Mutations in an antibody Fv directed at an anti-sigma factor antagonist

The target is the anti-sigma factor antagonist of Desulfocurvibacter africanus.

Target sequence: MDMEDRKENGRLVIRVSGRLDSATAPRFEERLMAAISGGEKRIAVNFESLEYISSAGLRVLLKAARELKTAGGGLALCCMRDYIREVFDLSGFVSIIPVVATEGEALNKIG

Starting Fv, numbered sequentially along each chain: VH: EVQLQESGPSLVKPSQTLSLTCSVTGDSSPYDIWSWIRKFPGNKLEYMGYILYDGFTNYHPSLKSRISITRDTSKNQYYLQLNSVTTEDTATYYCASLYKGVWGAGTTVTVSS VL: DIVLTQSPATLSVTPGDSVSLSCRASQSVDNYLHWYQQKSHESPRLLIKYASTRLSGIPSRFSGSGSGTDFTLSINSVETEDFGMYFCQQIYSLPQTFGGGTKLEIK

Predicted structure:
Amino acid sequence: MDMEDRKENGRLVIRVSGRLDSATAPRFEERLMAAISGGEKRIAVNFESLEYISSAGLRVLLKAARELKTAGGGLALCCMRDYIREVFDLSGFVSIIPVVATEGEALNKIG
Amino acid sequence: EVQLQESGPSLVKPSQTLSLTCSVTGDSSPYDIWSWIRKFPGNKLEYMGYILYDGFTNYHPSLKSRISITRDTSKNQYYLQLNSVTTEDTATYYCASLYKGVWGAGTTVTVSS
Amino acid sequence: DIVLTQSPATLSVTPGDSVSLSCRASQSVDNYLHWYQQKSHESPRLLIKYASTRLSGIPSRFSGSGSGTDFTLSINSVETEDFGMYFCQQIYSLPQTFGGGTKLEIK
């Protein structure tokens, strides 16, 4: 699992590639929590190159979404492949965290 | 080219556990997610829950105290257990991949003494 | 729970008629609404996902529209094989829920 990040007009964009499973989810959680502790309030996660997500990865996203909402910000997800999207659809996840097609849409959702 | 078949008893007594098996054949994917849905008399459909490919489960809140969805990946089989059944659990039970639009033929279970 | 109300409960038509089936949600589900067909003694068949995306192999006479709370399944020129039950399902929020169905029957 690899992560690349950048800032886009005061918003953090994290591109995740590879797998988010029980072995890699802790490193993703550490990055998100460090960003939030460091004052980031608006985060977009680009899943274009994500190949797999387990329940461990989902829990990290839910935790981050809750923390960002408490901080007055938000989290949005984008660009996921169809089979990855199904996990979020079945979980009712889209009512909690915006899941959108493009990075531009994600940035619009988080303000 | 993915096929689903439900199996199990057609009659279960009140207070017992209903146990059903979903057998999956054909070209399934390691990313497939399998759901259980039931259809009551009168055509009401209820989504019961699913099992994710890592074994994580999610259940309808009204059922979570009595439902268990499990799997045996070596057999490509998925199991439904519903504890403490009543006559209100009489329904046709389906396993499905909702996203792919593939459903099993369904199995009718009557709960009666 | 998000309640989906389908109307009419029964729709009697002659083959060749065009029809619209309504599904109304108790709160917004954006476009996270699917349409199914179920004929007698058959399992449900997914027709439309995400309000308007027709699945491969579904005849073009079926179309879906709407977003938010008001959704429509349209069938242009009903054919004899189209008679049966039609259900909507929301996948926006847990628990996922289905509508009560519309029976499409021959007049």
């Amino acid at each position: 699992m690899d992560m690349e990040d950048r800032k886009e007009n005061g918003r953090l964009v994290i591109r995740v590639s590879g797998r988010l499973d029980s072995a890699t989810a802790p490193r993703f959680e550490e990055r998100l929590m460090a960003a939030i502790s460091g004052g980031e309030k608006r985060i977009a996660v680009n899943f274009e190159s994500l190949e797999y997500i387990s329940s461990a990865g989902l829990r990290v996203l839910l935790k981050a979404a809750r923390e960002l909402k408490t901080a007055g910000g938000g989290l949005a997800l984008c660009c996921m492949r169809d089979y990855i999207r199904e996990v979020f659809d079945l979980s009712g996840f889209v009512s909690i965290i915006p899941v959108v097609a493009t990075e531009g849409e994600a940035l619009n959702k988080i303000g | 080219e993915v096929q689903l078949q439900e199996s199990g008893p057609s009659l279960v007594k009140p207070s017992q556990t209903l146990s059903l098996t979903c057998s999956v054949t054909g070209d399934s994917s390691p990313y497939d997610i399998w759901s259980w849905i039931r259809k009551f008399p009168g055509n009401k459909l209820e989504y019961m829950g699913y099992i994710l490919y890592d074994g994580f489960t999610n259940y309808h809140p009204s059922l979570k105290s009595r439902i268990s969805i499990t799997r045996d990946t070596s057999k490509n089989q998925y199991y439904l257990q519903l504890n403490s059944v009543t006559t209100e659990d009489t329904a046709t039970y389906y396993c499905a991949s909702l996203y792919k639009g593939v459903w099993g033929a369904g199995t009718t279970v009557t709960v009666s003494s | 729970d998000i309640v989906l109300t389908q109307s009419p409960a029964t729709l009697s038509v002659t083959p060749g008629d065009s029809v619209s089936l309504s599904c109304r949600a108790s709160q917004s589900v954006d476009n996270y609404l699917h349409w199914y067909q179920q004929k007698s003694h058959e399992s449900p068949r997914l027709l439309i996902k995400y309000a308007s995306t027709r699945l491969s192999g579904i005849p073009s006479r079926f179309s879906g529209s709407g977003s938010g709370t008001d959704f429509t399944l349209s069938i242009n020129s009903v054919e004899t094989e189209d008679f049966g039950m039609y259900f909507c399902q929301q996948i926006y929020s847990l628990p996922q829920t289905f509508g009560g169905g519309t029976k499409l029957e021959i007049k």

All structures and binding outcomes here are computed predictions, not measurements.

(1) VH L52P/Y53N/F56W ranks worse than the starting design, which remains the current lead. VH W56 reaches target R59, but VH P52 only grazes target S55. VH N53 loses the tyrosine's packing against target Y52 and V87 and its hydrogen bond to the target I53 backbone, which may outweigh the gain.

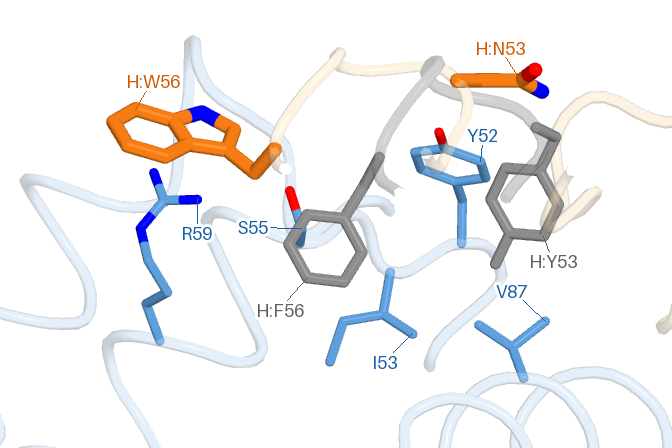
VH F56W and Y53N near target Y52, I53, S55, R59 and V87, with old side chains gray, new ones orange and target residues blue. Only one of the repeated predictions is pictured each time, with dashes for its possible hydrogen bonds; the text follows the consensus of the predictions, so the two can differ.

(2) VH Y31L with VL I91V scores about level with the current lead and is not kept. Leucine lies against target Y52 and Y83 as tyrosine did, suggesting that this contact needs no ring. VL position 91 makes only marginal contact either way.

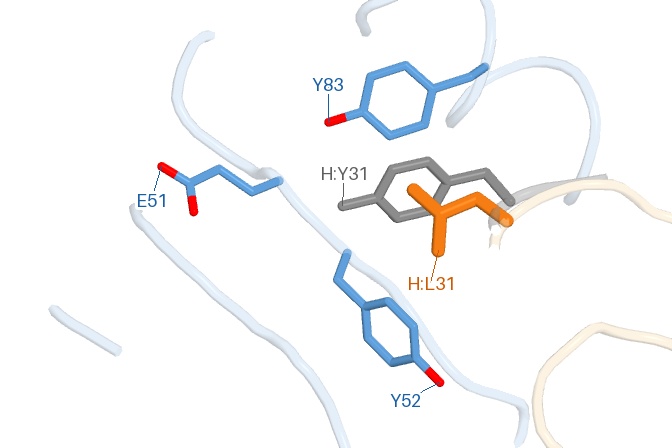
VH Y31L with target E51, Y52 and Y83.

(3) VH D54E with VL Y50D/S93A comes out far behind, and the model cannot place the Fv reliably. Previously, VH D54 hydrogen-bonded to target S55 and VL Y50 to target D89, while VL S93 was peripheral. An aspartate facing target D89 could be repelled, but the cause is not isolated.

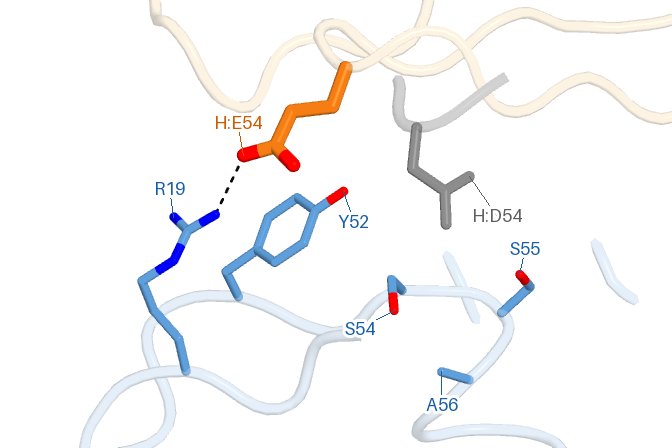
VH D54E with target S54, S55 and A56.

(4) VH Y53F with VL Y92D ranks far worse, again without a dependable pose. The first mutation removes the hydroxyl from a residue that bonded to the target I53 backbone. The second puts a charge where a ring covered target V94 and S95. Either could be responsible.

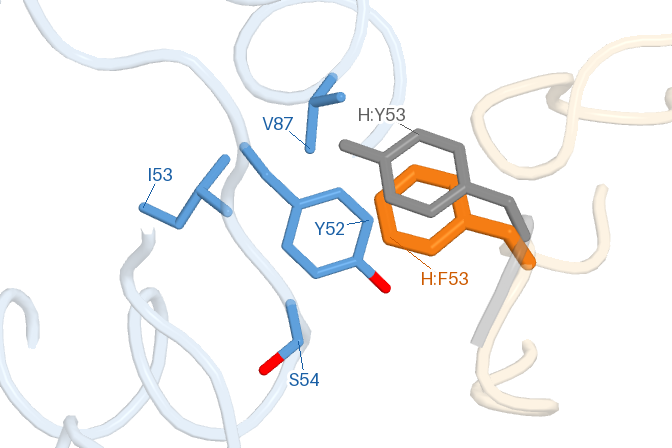
VH Y53F with target Y52, I53 and V87.

(5) VH Y99L comes out ahead in the prediction and becomes the current lead. Leucine keeps the contact with target E86 and adds target L90, plausibly a good nonpolar match on this helix. Elsewhere, VH Y50 gains a hydrogen bond to the target S91 backbone.

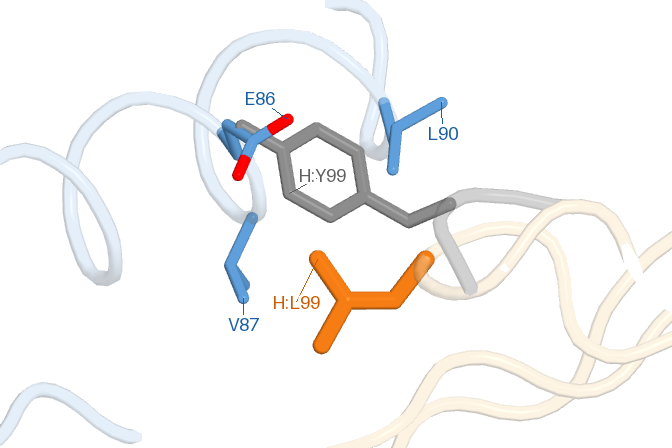
VH Y99L with target E86, V87 and L90, the old binder superimposed on the new pose.

(6) VL K49R scores far below the current lead. The framework lysine forms a salt bridge with target E86, whereas arginine finds no stable contact, so positive charge alone appears insufficient. The bond from VH Y50 to target S91 also disappears.

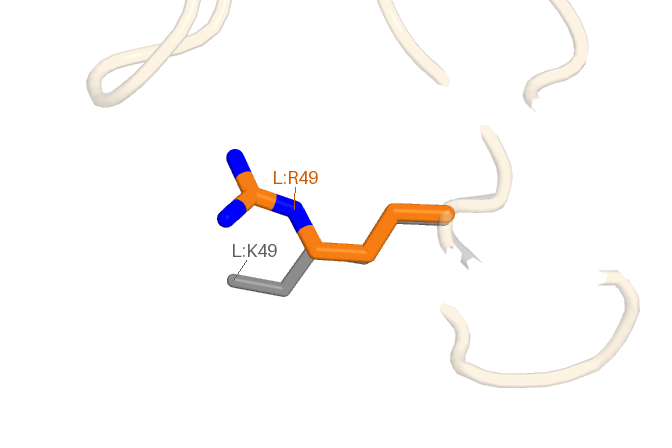
VL K49R, the old binder superimposed on the new pose, with no target residue near enough to draw.

(7) VH I33Y/L99K with VL Q96N ranks worse. VH Y33 reaches target Y52, I53 and Y83, and VH K99 shifts to target Y83, but both leave target L90. The shorter VL N96 also loses the hydrogen bond to that residue's backbone. This shared retreat from target L90 is a plausible cause.

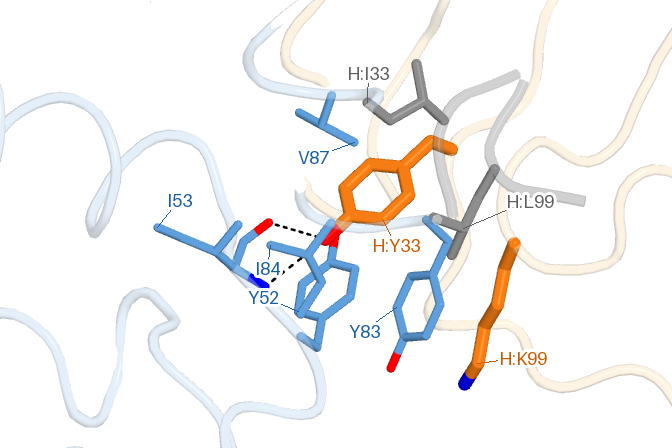
VH I33Y and L99K with target Y52, I53, Y83 and V87, the old binder superimposed on the new pose.

(8) VH S28T/Y31K leaves the ranking essentially unchanged and is set aside. VH position 28 makes no lasting contact in either form. VH K31 stays against target Y52 and adds packing and a backbone hydrogen bond to target Y83, gains perhaps offset by the nearby positive charge of target R19.

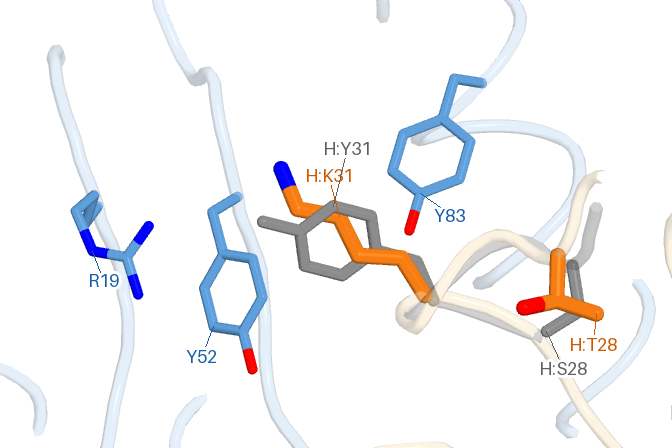
VH Y31K and S28T with target R19, Y52 and Y83.

(9) VH Y31D/F56L with VL Y50F falls far behind. VH D31 nearly loses target Y52, while VH L56 still meets target S55. VL F50 remains against target D89 but lacks the hydroxyl to bond with it. VL Y32 picks up a bond to that aspartate, apparently too little compensation.

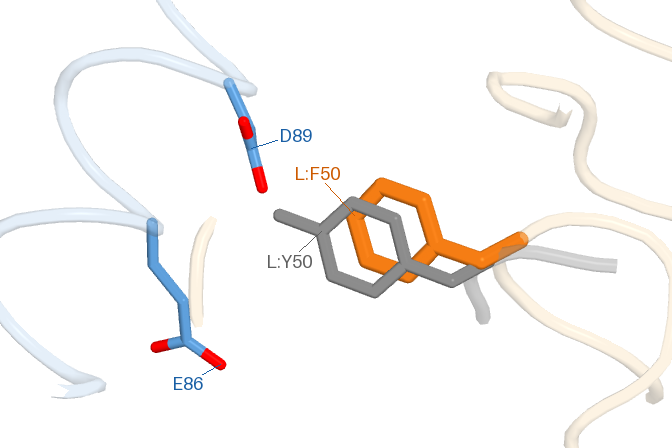
VL Y50F with target E86 and D89.

(10) VH L52F ranks about the same as the current lead and is not retained. The ring extends the contact from target S55 to S54, L58 and V87, while VL Y50 loses its packing against target E86. Broader coverage brings no net benefit in this background.

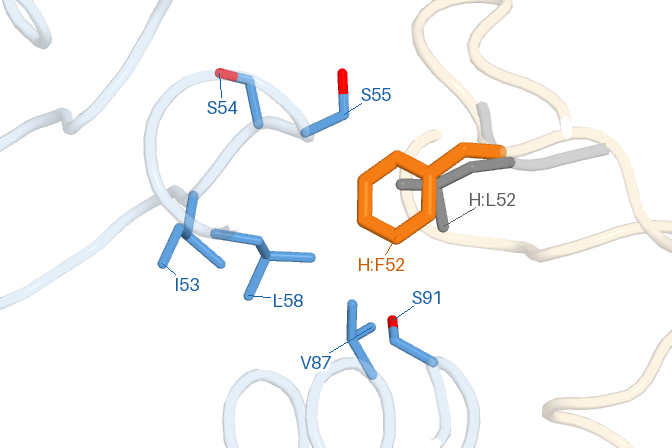
VH L52F with target S54, S55, L58 and V87.

(11) VH Y31M/F56E with VL L94Q scores below the current lead. VH M31 touches target Y52 and Y83, and VH E56 keeps target S55. VL Q94 trades packing at target G92 for a bond to the target L90 backbone, while VH L99 loses target L90. Reduced nonpolar contact may explain the decline.

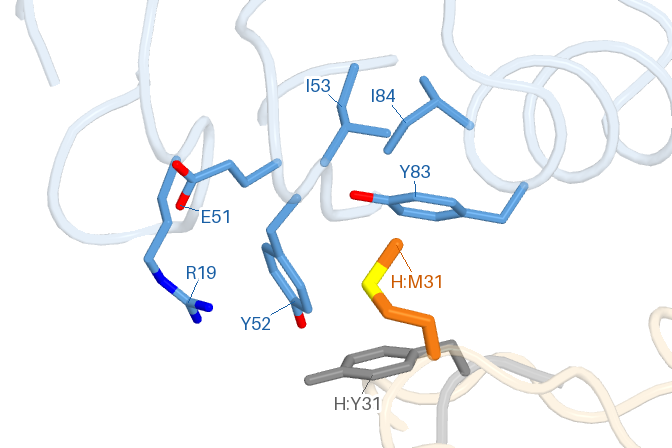
VH Y31M with target R19, Y52 and Y83.

(12) VH Y50R with VL I91V/Y92R ranks far worse. The arginines add hydrogen bonds to the target backbone at L90 and V94, and VL V91 still meets target L90. However, VH I33, L52 and L98 lose packing against target V87, S55 and L90, respectively. The long, charged side chains may disturb the surrounding fit.

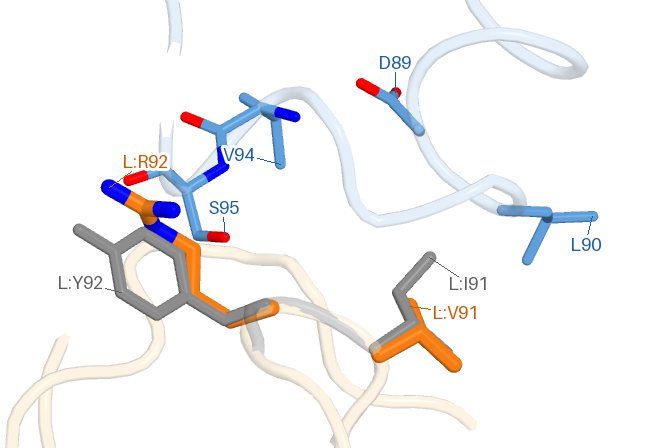
VL Y92R and I91V with target D89, L90, V94 and S95.

(13) VH Y53W/L98N comes out behind. Tryptophan preserves the tyrosine's contacts and adds a hydrogen bond to target Y52, and VH N98 still touches target L90. The cost may lie nearby, where VH Y50, L52 and L99 lose packing against target S91, S55 and L90.

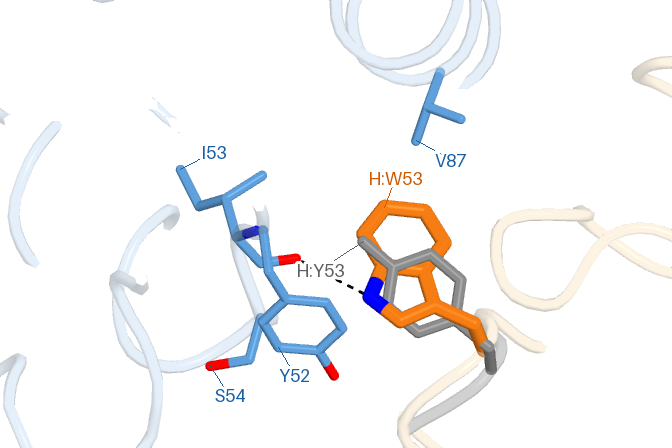
VH Y53W with target Y52, I53 and V87.

(14) VL I91F roughly ties with the current lead and is not adopted. Phenylalanine keeps target L90 and adds target D89, but VH L98 and L99 both lose target L90. The packing seems merely redistributed.

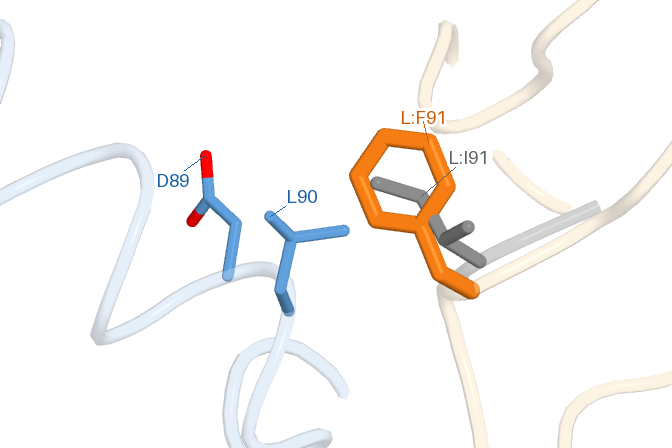
VL I91F with target D89 and L90.

(15) VH L98E with VL I91F/Q96K scores above the current lead and replaces it. VH E98 largely withdraws from target L90, VL F91 covers target D89 and L90, and VL K96 retains the bond to the target L90 backbone. VL Y92 gains a backbone-to-backbone bond with target S95, and VL L94 reaches target F93. Because VL I91F alone was neutral, one or both new charges probably contribute, though their roles are not separated.

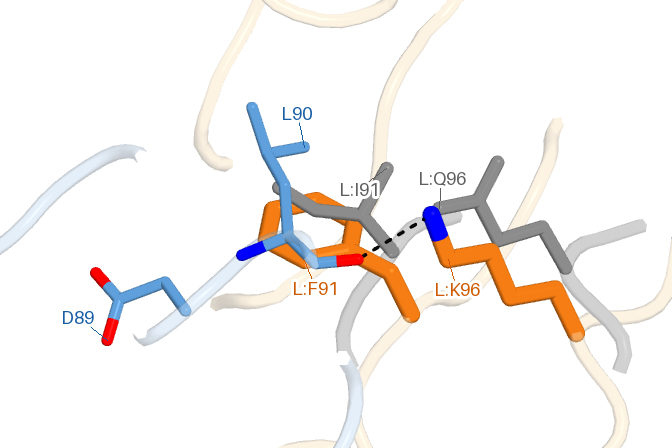
VL I91F and Q96K with target D89 and L90.

(16) VH Y31K/L52F ranks better and is carried forward. VH K31 keeps target Y52 and bonds through its backbone to target Y83, which VH L99 now also touches. VH F52 turns glancing contact into packing against target S54, S55, L58 and V87. Both mutations appeared in neutral variants earlier, so the benefit may depend on their pairing or on the changed background.

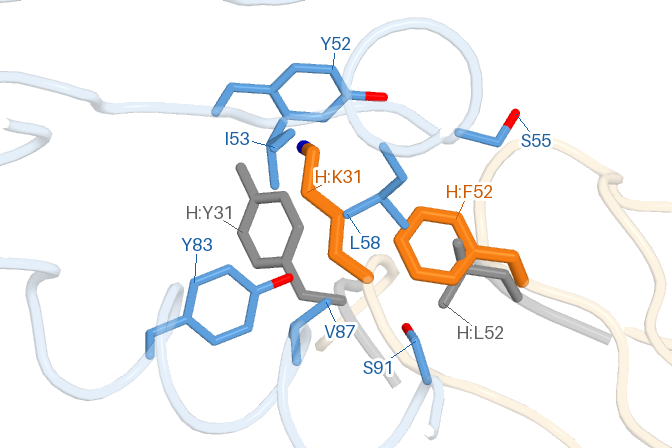
VH L52F and Y31K with target Y52, S55, L58, Y83 and V87.

(17) VH E98Y scores far below the current lead and is discarded. Tyrosine rests against target L90, which glutamate only brushed, but VH K31 loses its bond to target Y83 and VH L99 its packing there. The ring may crowd this region, or the lost negative charge may have helped balance VL K96.

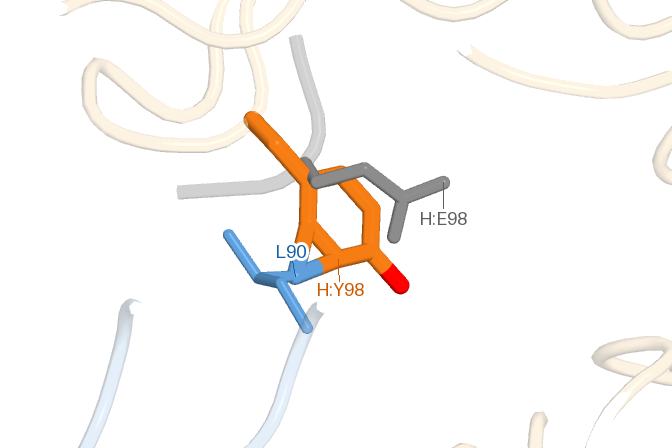
VH E98Y with target L90.

The best design is variant 16, carrying VH Y31K/L52F/L98E/Y99L and VL I91F/Q96K. It ranks far better than the start, and its interface is predicted with confidence.

Final sequence: VH: EVQLQESGPSLVKPSQTLSLTCSVTGDSSPKDIWSWIRKFPGNKLEYMGYIFYDGFTNYHPSLKSRISITRDTSKNQYYLQLNSVTTEDTATYYCASELKGVWGAGTTVTVSS VL: DIVLTQSPATLSVTPGDSVSLSCRASQSVDNYLHWYQQKSHESPRLLIKYASTRLSGIPSRFSGSGSGTDFTLSINSVETEDFGMYFCQQFYSLPKTFGGGTKLEIK

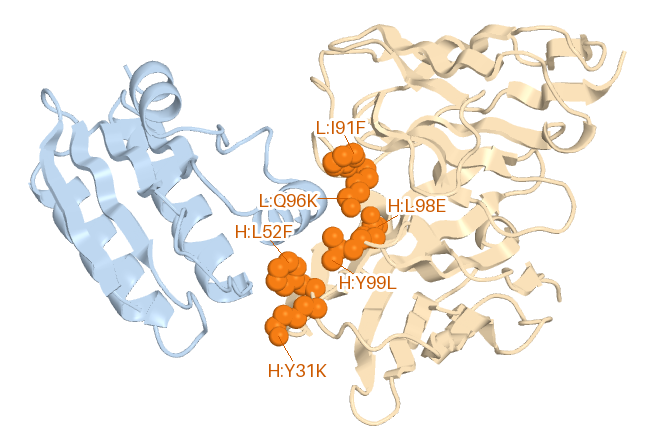
The final complex, with the target pale blue, the binder pale orange and side chains that differ from the start as orange spheres.

The predictions favor a binder that covers target V87 and L90 with nonpolar side chains, here VH I33, F52 and L99 and VL F91. Leucine at VH 99 is the only improvement isolated by a single mutation. Polar partners surround this patch: VL K49 pairs with target E86, VL Y32 and Y50 bond to target R85 and D89, and VL K96 and VH Y50 bond to the target backbone at L90 and S91.

Along target Y52 to S55, the favored arrangement uses a tyrosine at VH 53, a short hydrogen-bonding aspartate at VH 54 and a ring at VH 56. VH 31 tolerates tyrosine, leucine or lysine against target Y52. VL Y92 and L94 supply aromatic and aliphatic cover for the target loop from G92 to S95.

The clearest changes to avoid are arginine at VL 49 and tyrosine in place of VH E98. Less certainly, because the mutations came in groups, the predictions disfavor replacing the tyrosines at VH 50 and 53 or VL 50 and 92. New hydrogen bonds tend not to improve predicted binding when existing packing is lost along the way.